The target is the plasmid stabilization system protein ParE from Bacillota.

Target sequence: MSNSYKIVYYPVATEDIIGILDYISIDDPPVAYKLIDKINVSISSLALFLYKGTIPRDFYLNSKGYRMLIIDSYIVFYLVNDSSRIIEIMRVVSSRQNYKTFL

Starting nanobody, numbered sequentially along the chain: QVQLVESGGGLVQPGGSLRLSCAASGFTFSDYGMTWVRQAPGKGPEWIATISGYLNKYYDDSTKGRFTISRDNAKNTLYLQMTSLKPEDTALYYCAKLPPPFGRSGFEGKGYRGPGTQVTVSS

Structure prediction before any mutation:
Amino acid sequence: MSNSYKIVYYPVATEDIIGILDYISIDDPPVAYKLIDKINVSISSLALFLYKGTIPRDFYLNSKGYRMLIIDSYIVFYLVNDSSRIIEIMRVVSSRQNYKTFL
Amino acid sequence: QVQLVESGGGLVQPGGSLRLSCAASGFTFSDYGMTWVRQAPGKGPEWIATISGYLNKYYDDSTKGRFTISRDNAKNTLYLQMTSLKPEDTALYYCAKLPPPFGRSGFEGKGYRGPGTQVTVSS
């Protein structure tokens, strides 16, 4: 079987994840540990299931090709670059945030 | 160099059970998430279950409660225990090595899939 797509994290997406985990770890380190594991598994699965994420209702995000992978109360915004066979992880935000202001 | 070899498939009657194995080599098995995927003729691949390097298990709703993923890191082997099998479970079953988790060097790593083992559920 051939290799699947690569996963590439934008620097800001890396910062998003670290910020979420740091925030949770203040009060509940076991919850933060479980969350990072779930995030890792879910994002890694995109290499096998490129379009697992849903299409955003927002016209601008949709027109740019964004997809949304929902993990608990968090949303992973990603792009599928089919020509280079790369999944680009763009942002990881809370579903309770007004994430449109920084996308 | 990465090698994944599935076994344990076969013909089984509805309601039956099978245990699939996936022998892994060419990488540090315990460091990576491992996944079972199936593909029936004329359909796209379907995710079944994933077990992380930290032994947390995640299941698709369609097989939850009937299928159990597990791993033996000492034997570099991934397992899928299937029970209450239905004709709809007929498919080619693959194991897959997931790309490296977030925070490992080489954020750009790739996954790998095995050739699969056939499961046929028929009266």

Every structure and outcome described here was computed by structure prediction, and no binding was measured.

## Variant 1: Y54F

The first change removed the hydroxyl from Y54, a CDR2 residue of the nanobody that rested against D37 on a target helix. Predicted affinity was essentially unchanged, and the starting sequence remained the template.

F54 only grazed D37. Elsewhere, binder Y112 picked up a contact with target S2, while binder T35 lost its packing against target L48. Neither the hydroxyl nor close contact with D37 seemed to matter much at position 54.

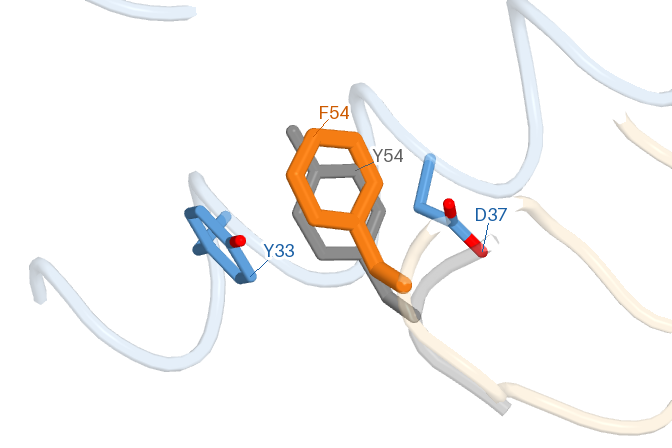
Y54F, with the old side chain in gray, the new one in orange, and target Y33 and D37 in blue. Here and below, any dashes link polar atoms that lie close in one sampled model; the discussion ignores those that don't recur across predictions.

## Variant 2: Y58E

Y58, also in CDR2, hydrogen-bonded to target D37 and lay against K38 and V41. With glutamate in its place, predicted affinity fell sharply, and the change was dropped.

The complex could not be modelled reliably, so there were no new contacts to read. Glutamate would remove both the ring covering V41 and the hydrogen-bond donor, while bringing a negative charge close to D37. Any of these could have contributed.

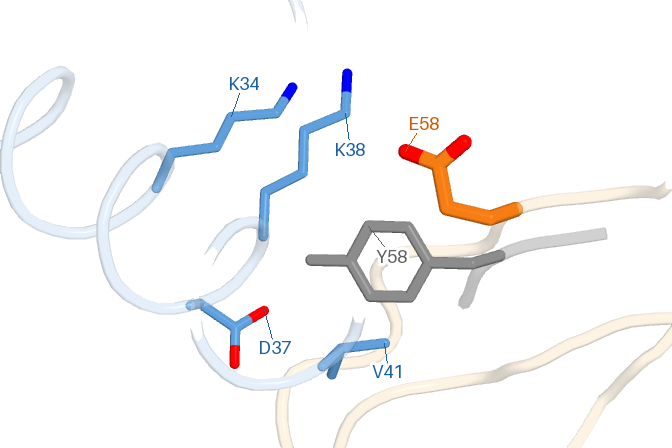
Y58E, shown with target K34, D37, K38 and V41.

## Variant 3: P99H

Histidine replaced P99 in CDR3, which sat against target strand residue I7 and helix residues S44 and A47. This variant was expected to be a much weaker binder than the template.

No convincing binding arrangement emerged. Proline is compact and restricts the backbone, so a larger, polar ring may have crowded the space between strand and helix, or the loop may have lost its shape. P99 stayed.

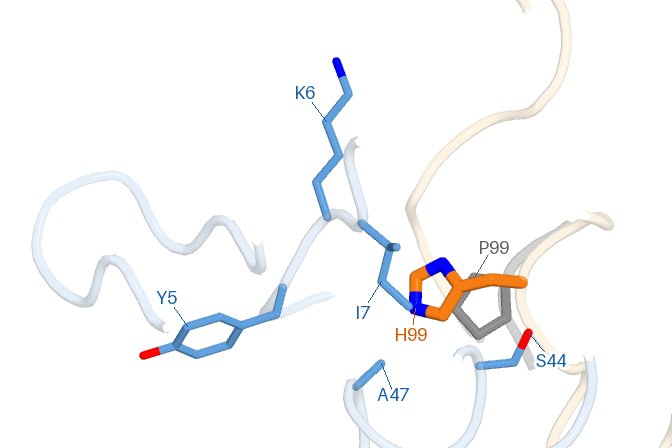
P99H, shown with target Y5, K6, I7, S44 and A47.

## Variant 4: Y58H and K110L

Here histidine replaced Y58, the partner of target D37, K38 and V41, and leucine replaced CDR3 residue K110, which lay alongside target K6. The predicted effect was strongly negative, and neither change was kept.

The nanobody's placement was uncertain. Together with Y58E, this suggested that position 58 needed the reach and hydroxyl of tyrosine, which a smaller aromatic ring could not supply. A contribution from K110L could not be excluded.

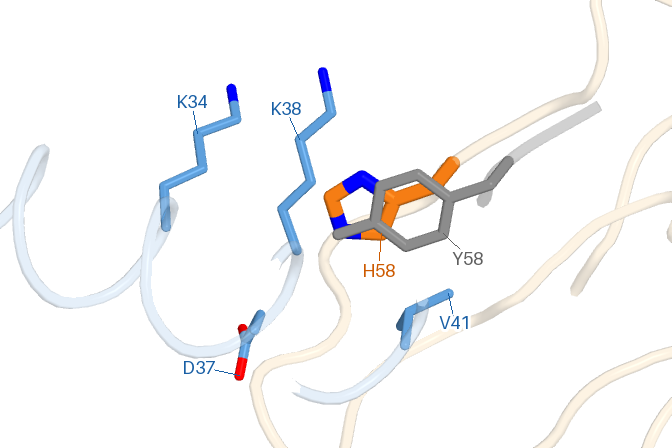
Y58H, shown with target K34, D37, K38 and V41.

## Variant 5: G111A

G111 in CDR3 made a hydrogen bond through its backbone to target S4. When it became alanine, predicted affinity rose, and this variant became the template.

A111 kept that bond and set its methyl group against target L48. Binder G109 also gained a backbone-to-backbone hydrogen bond with target I7, although binder T35 lost its packing on L48. Alanine probably helped by adding a small hydrophobic contact, and perhaps by steadying the loop beside the target strand.

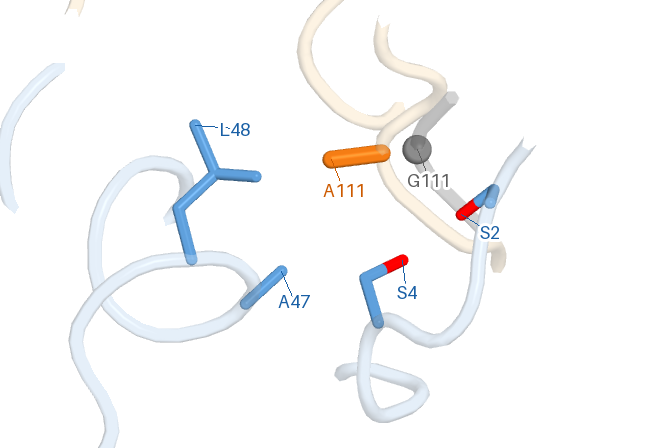
G111A, shown with target S2, S4, A47 and L48.

## Variant 6: F102A and F107S

Two CDR3 rings were removed together. F102 had packed against target Y9, T14, I17 and I18, with a backbone hydrogen bond to N40, whereas F107 only brushed I7 and Y9. Predicted binding was stronger, and both changes entered the template.

A102 retained only the Y9 contact, S107 had no persistent partner, and binder P99 lost its packing against target I7. These losses did not explain the gain. The loop may have been less strained without the rings, but neither change could be credited alone.

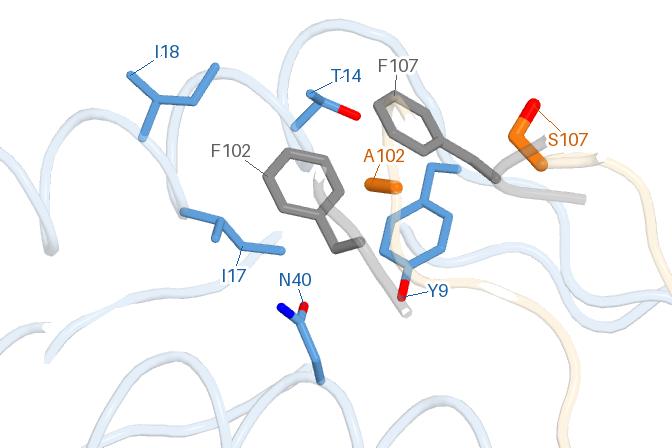
F102A and F107S, shown with target Y9, T14, I17, I18 and N40.

## Variant 7: N56R and P99Y

Arginine replaced CDR2 residue N56, which both hydrogen-bonded to and rested against target D37. Tyrosine replaced P99, which contacted target S44 and A47 and made a backbone hydrogen bond to S44. The pair was expected to hurt badly and was discarded.

The prediction did not settle on a trustworthy complex. As with P99H, a bulky ring at position 99 was a plausible cause, though the long arginine could also have interfered.

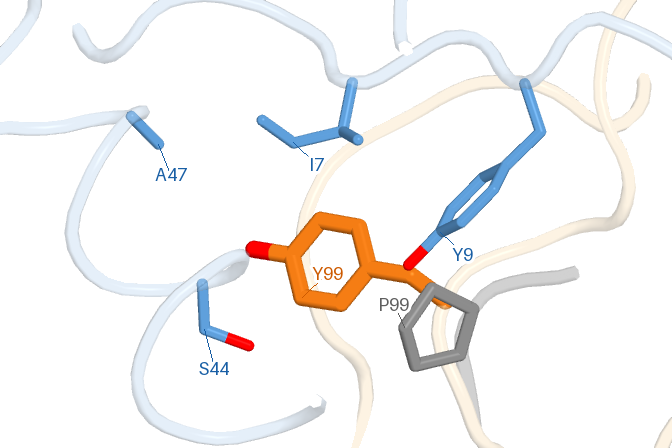
P99Y near target I7, Y9, S44 and A47, with the old binder laid onto the new pose.

## Variant 8: S52G

S52 in CDR2 formed a hydrogen bond to target D37, and glycine removed its side chain altogether. Predicted binding was much weaker, so serine was retained.

G52 made only glancing contact with target D37 and V41, and binder N56 stopped packing against D37. New contacts from binder P99 to target I7 and binder E108 to target V8 did not compensate. The serine hydroxyl likely anchored CDR2 on the aspartate, and glycine may also have loosened the loop.

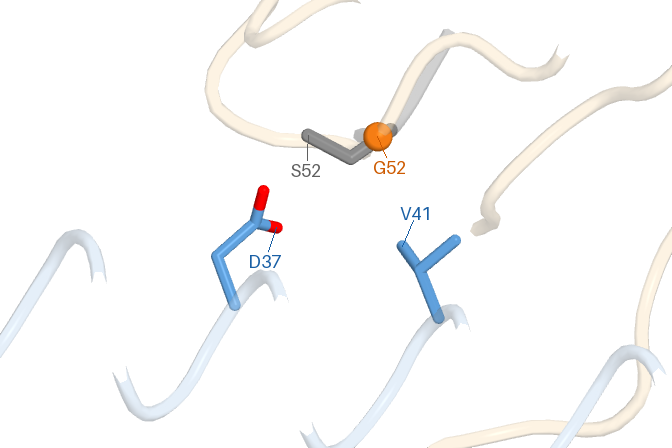
S52G, shown with target D37 and V41.

## Variant 9: S52K and S107M

Lysine took the place of S52, the hydrogen-bond partner of target D37, while methionine replaced S107, which had no lasting target contact. Predicted affinity fell steeply, leaving the template as it was.

The nanobody adopted a different pose. K52 bonded to the backbone of target I26 and leaned on P29, while M107 skimmed target Y23. Lysine could in principle pair with D37, but it was probably too long for the space serine occupied. The methionine's role was unresolved.

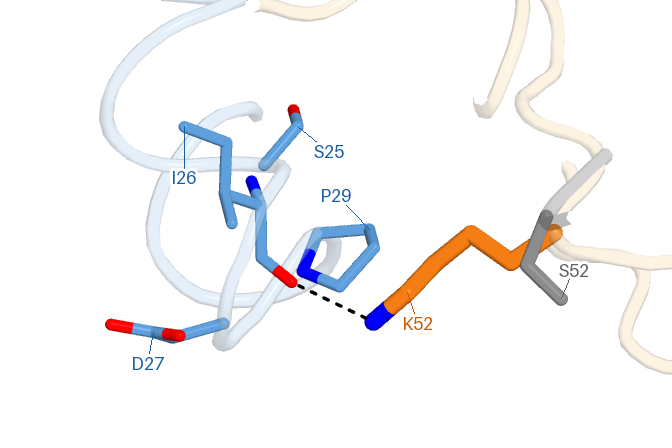
S52K near target S25, I26, D27 and P29, with the old binder laid onto the new pose.

## Variant 10: K57T

K57 lay between two CDR2 residues that touched the target, yet made no steady contact itself. Changing it to threonine had a neutral predicted effect, and the change was not adopted.

T57 likewise stayed clear of the target, although binder P99 regained contact with target I7. This side chain apparently contributed little to the interface.

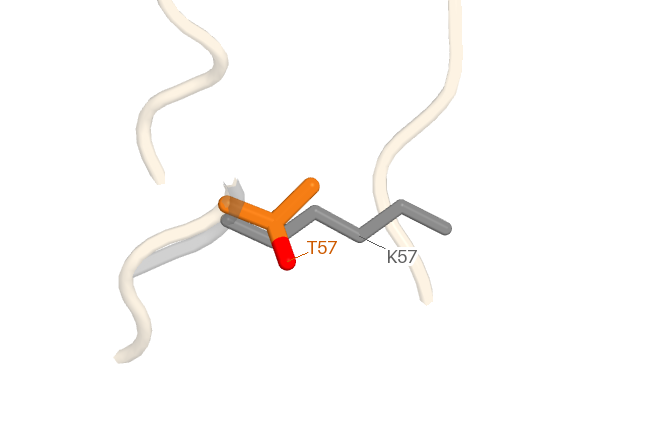
K57T, with no target residue close enough to be drawn.

## Variant 11: G33S and N56F

G33 in CDR1, which had no regular target partner, became serine. At the same time N56, packed against and hydrogen-bonded to target D37, became phenylalanine. The result was expected to be a stronger binder, and both changes were carried forward.

F56 gave up the hydrogen bond but lay across target K34 and D37. S33 lightly touched target V41, and binder L98 gained packing against target S45. An aromatic ring can cover the aliphatic part of a lysine, which may explain the gain, but serine could also have helped by firming up CDR1.

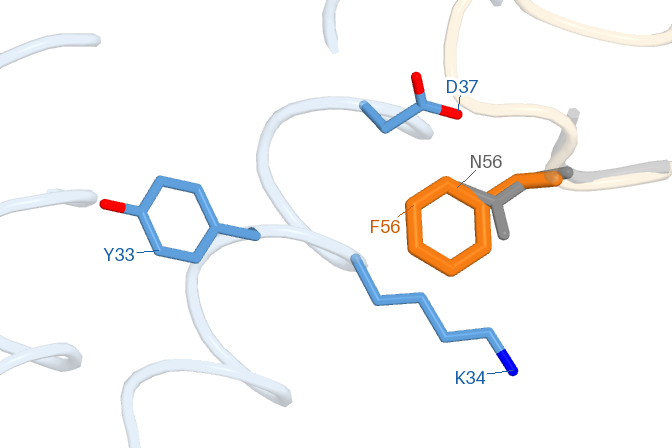
N56F, shown with target Y33, K34 and D37.

## Variant 12: S33K and A96L

Two small side chains were enlarged: S33, at the fringe of target V41, and CDR3 residue A96, which sat against target L48. The predicted effect was large and negative, and the template kept both small residues.

No dependable pose was obtained. Crowding against the target helix was a reasonable guess, but either change could have been responsible.

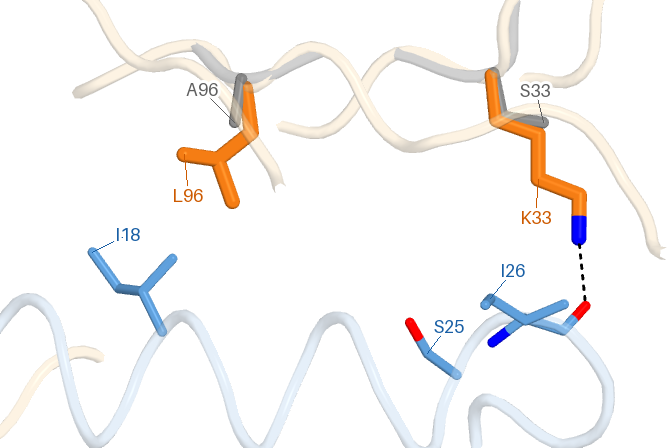
S33K and A96L near target I18, S25 and I26, with the old binder laid onto the new pose.

## Variant 13: G109Q

Glutamine was introduced at G109, whose backbone was hydrogen-bonded to the backbone of target I7. Predicted affinity held about level, and glycine stayed in the template.

Q109 preserved the bond and added packing against target K6. The useful interaction here seemed to belong to the main chain, with the extra side chain tolerated but offering little.

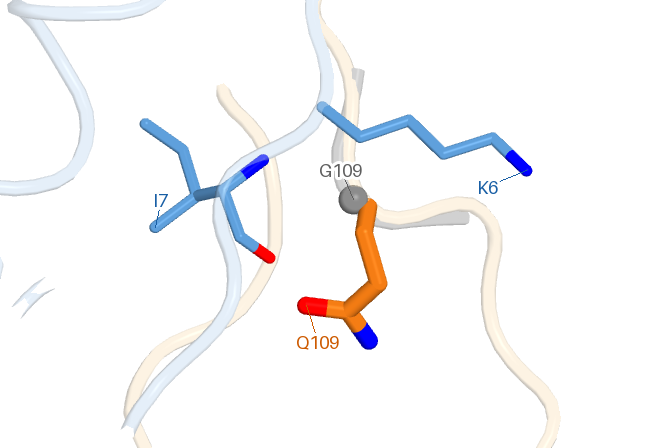
G109Q, shown with target K6 and I7.

## Variant 14: A102F and A111G

This variant restored two starting residues. In the template, A102 made only marginal contact with target Y9 and T14, while A111 rested on target L48. Predicted binding was weaker, so both alanines were kept.

F102 recovered its packing against target Y9, T14, I17 and I18 and its backbone bond to N40. G111 made a backbone bond to target S4 but no longer packed against L48, and the bond between binder G109 and target I7 disappeared. Since G111A had been favorable alone, its reversal likely contributed. The phenylalanine's own effect remained unclear despite its broad contacts.

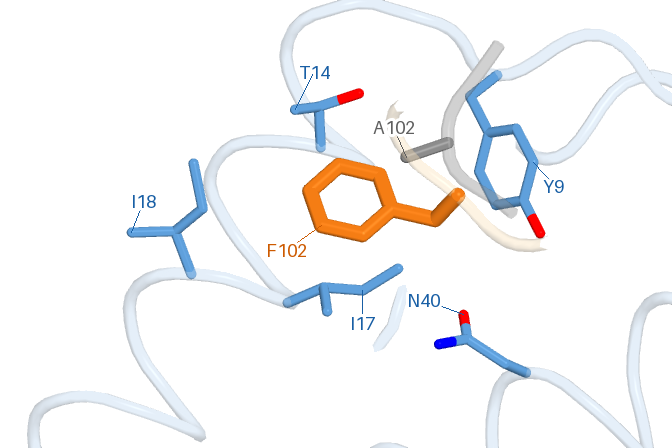
A102F, shown with target Y9, T14, I17, I18 and N40.

## Variant 15: F56Y and K110Q

F56, lying over target K34 and D37, gained a hydroxyl, and K110, against target S4 and K6, became glutamine. The variant was expected to bind about as well as the template and did not replace it.

Y56 kept the same partners, while Q110 held on to K6 only. The simplest reading was that either ring suited position 56 and that position 110 did not require a positive charge.

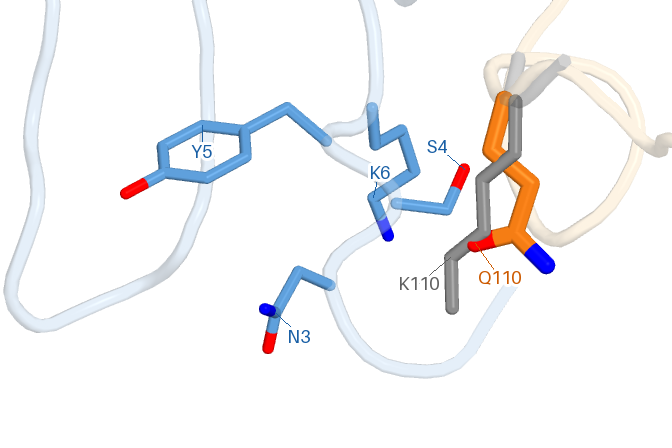
K110Q, shown with target N3, S4, Y5 and K6.

## Variant 16: S52Y

Tyrosine was substituted for S52, the serine bonded to target D37. This change was expected to hurt severely and was rejected.

The nanobody could not be placed with confidence. Tyrosine has a hydroxyl too, but carries it much farther from the backbone on a rigid ring. Alongside the glycine and lysine variants, this pointed to a need for a short hydrogen-bond donor.

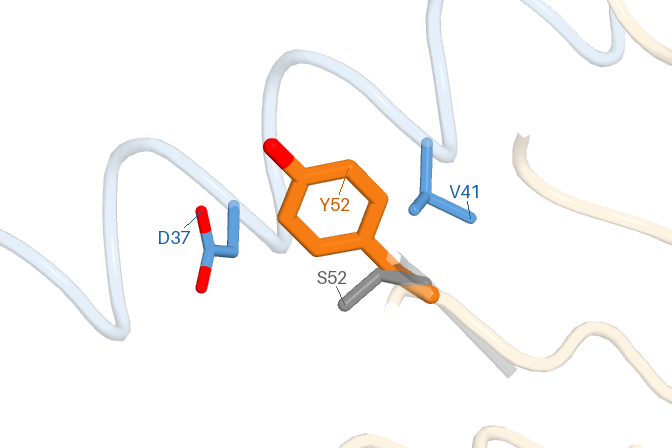
S52Y, shown with target D37 and V41.

## Variant 17: T35S

T35 in CDR1, by now only just reaching target L48, was trimmed to serine. Predicted binding was much the same, and the template was left alone.

S35 had no sustained contact with the target, suggesting that the threonine methyl had been doing little.

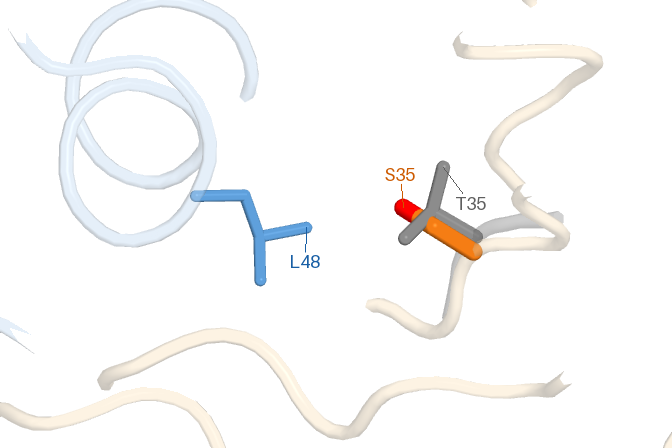
T35S, shown with target L48.

## Variant 18: P101L and K110G

In CDR3, leucine replaced P101, which rested on target N40, and glycine replaced K110, which lay against target S4 and K6. Predicted affinity fell, and neither change was taken up.

L101 still contacted N40, but G110 merely brushed target S4, Y5 and K6, and binder G109 lost its backbone bond to target I7. A second consecutive glycine may have made this stretch too flexible to pair with the strand, although losing the proline could also have mattered.

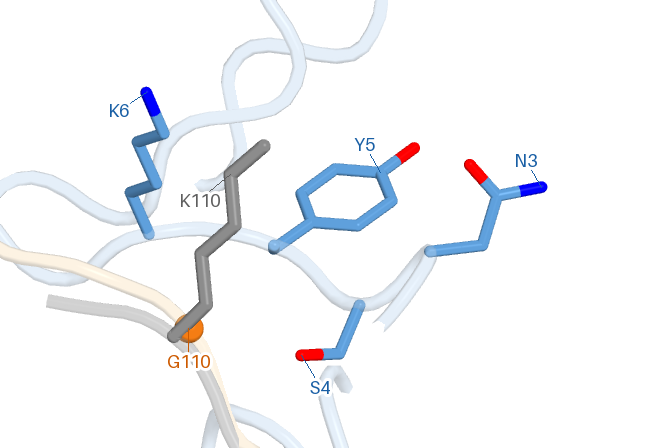
K110G, shown with target N3, S4, Y5 and K6.

## The final template

The best design was variant 11, which carried G33S, N56F, F102A, F107S and G111A. It was expected to be a much stronger binder than the starting nanobody, and its interface was predicted with confidence.

Final sequence: QVQLVESGGGLVQPGGSLRLSCAASGFTFSDYSMTWVRQAPGKGPEWIATISGYLFKYYDDSTKGRFTISRDNAKNTLYLQMTSLKPEDTALYYCAKLPPPAGRSGSEGKAYRGPGTQVTVSS

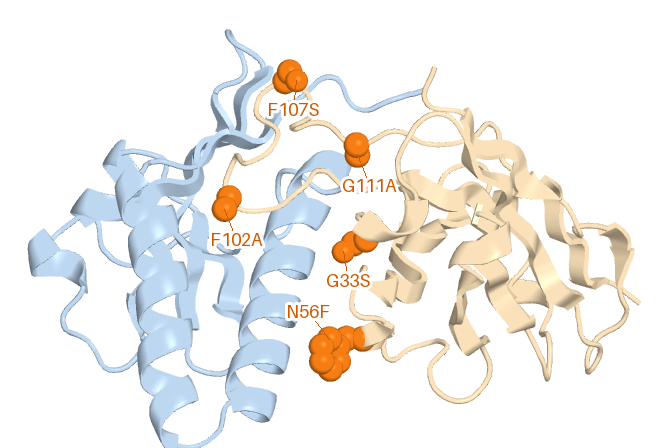
The whole final complex, with the target in pale blue, the binder in pale orange, and side chains that differ from the start as orange spheres.

## What ParE wants from a binder

Around target D37, the predictions favored a short hydrogen-bond donor at binder position 52 and a tyrosine at 58 that also covered target K38 and V41. An aromatic ring at 56, either phenylalanine or tyrosine, suited target K34 and D37, though its benefit was never separated from that of G33S.

Farther along the helix, they favored compact binder residues: proline at 99 against target I7, S44 and A47, and alanines at 96 and 111 against L48. Binder L98 covered target S44, S45 and L48, T50 met V41, and framework residues V37, P45 and W47 surrounded F49, but these were never varied. At the target strand, the better designs paired the backbone of binder residue 109 with I7 and kept lysine or glutamine at 110 against K6.

The predictions argued against removing or enlarging binder S52, replacing Y58 with glutamate, and putting a bulky ring at 99. Paired changes also cast doubt on histidine at 58, large residues at 33 or 96, and glycine at 110. The phenylalanines at 102 and 107 were dispensable together, so a close fit along the helix and strand appeared to matter more than covering extra surface.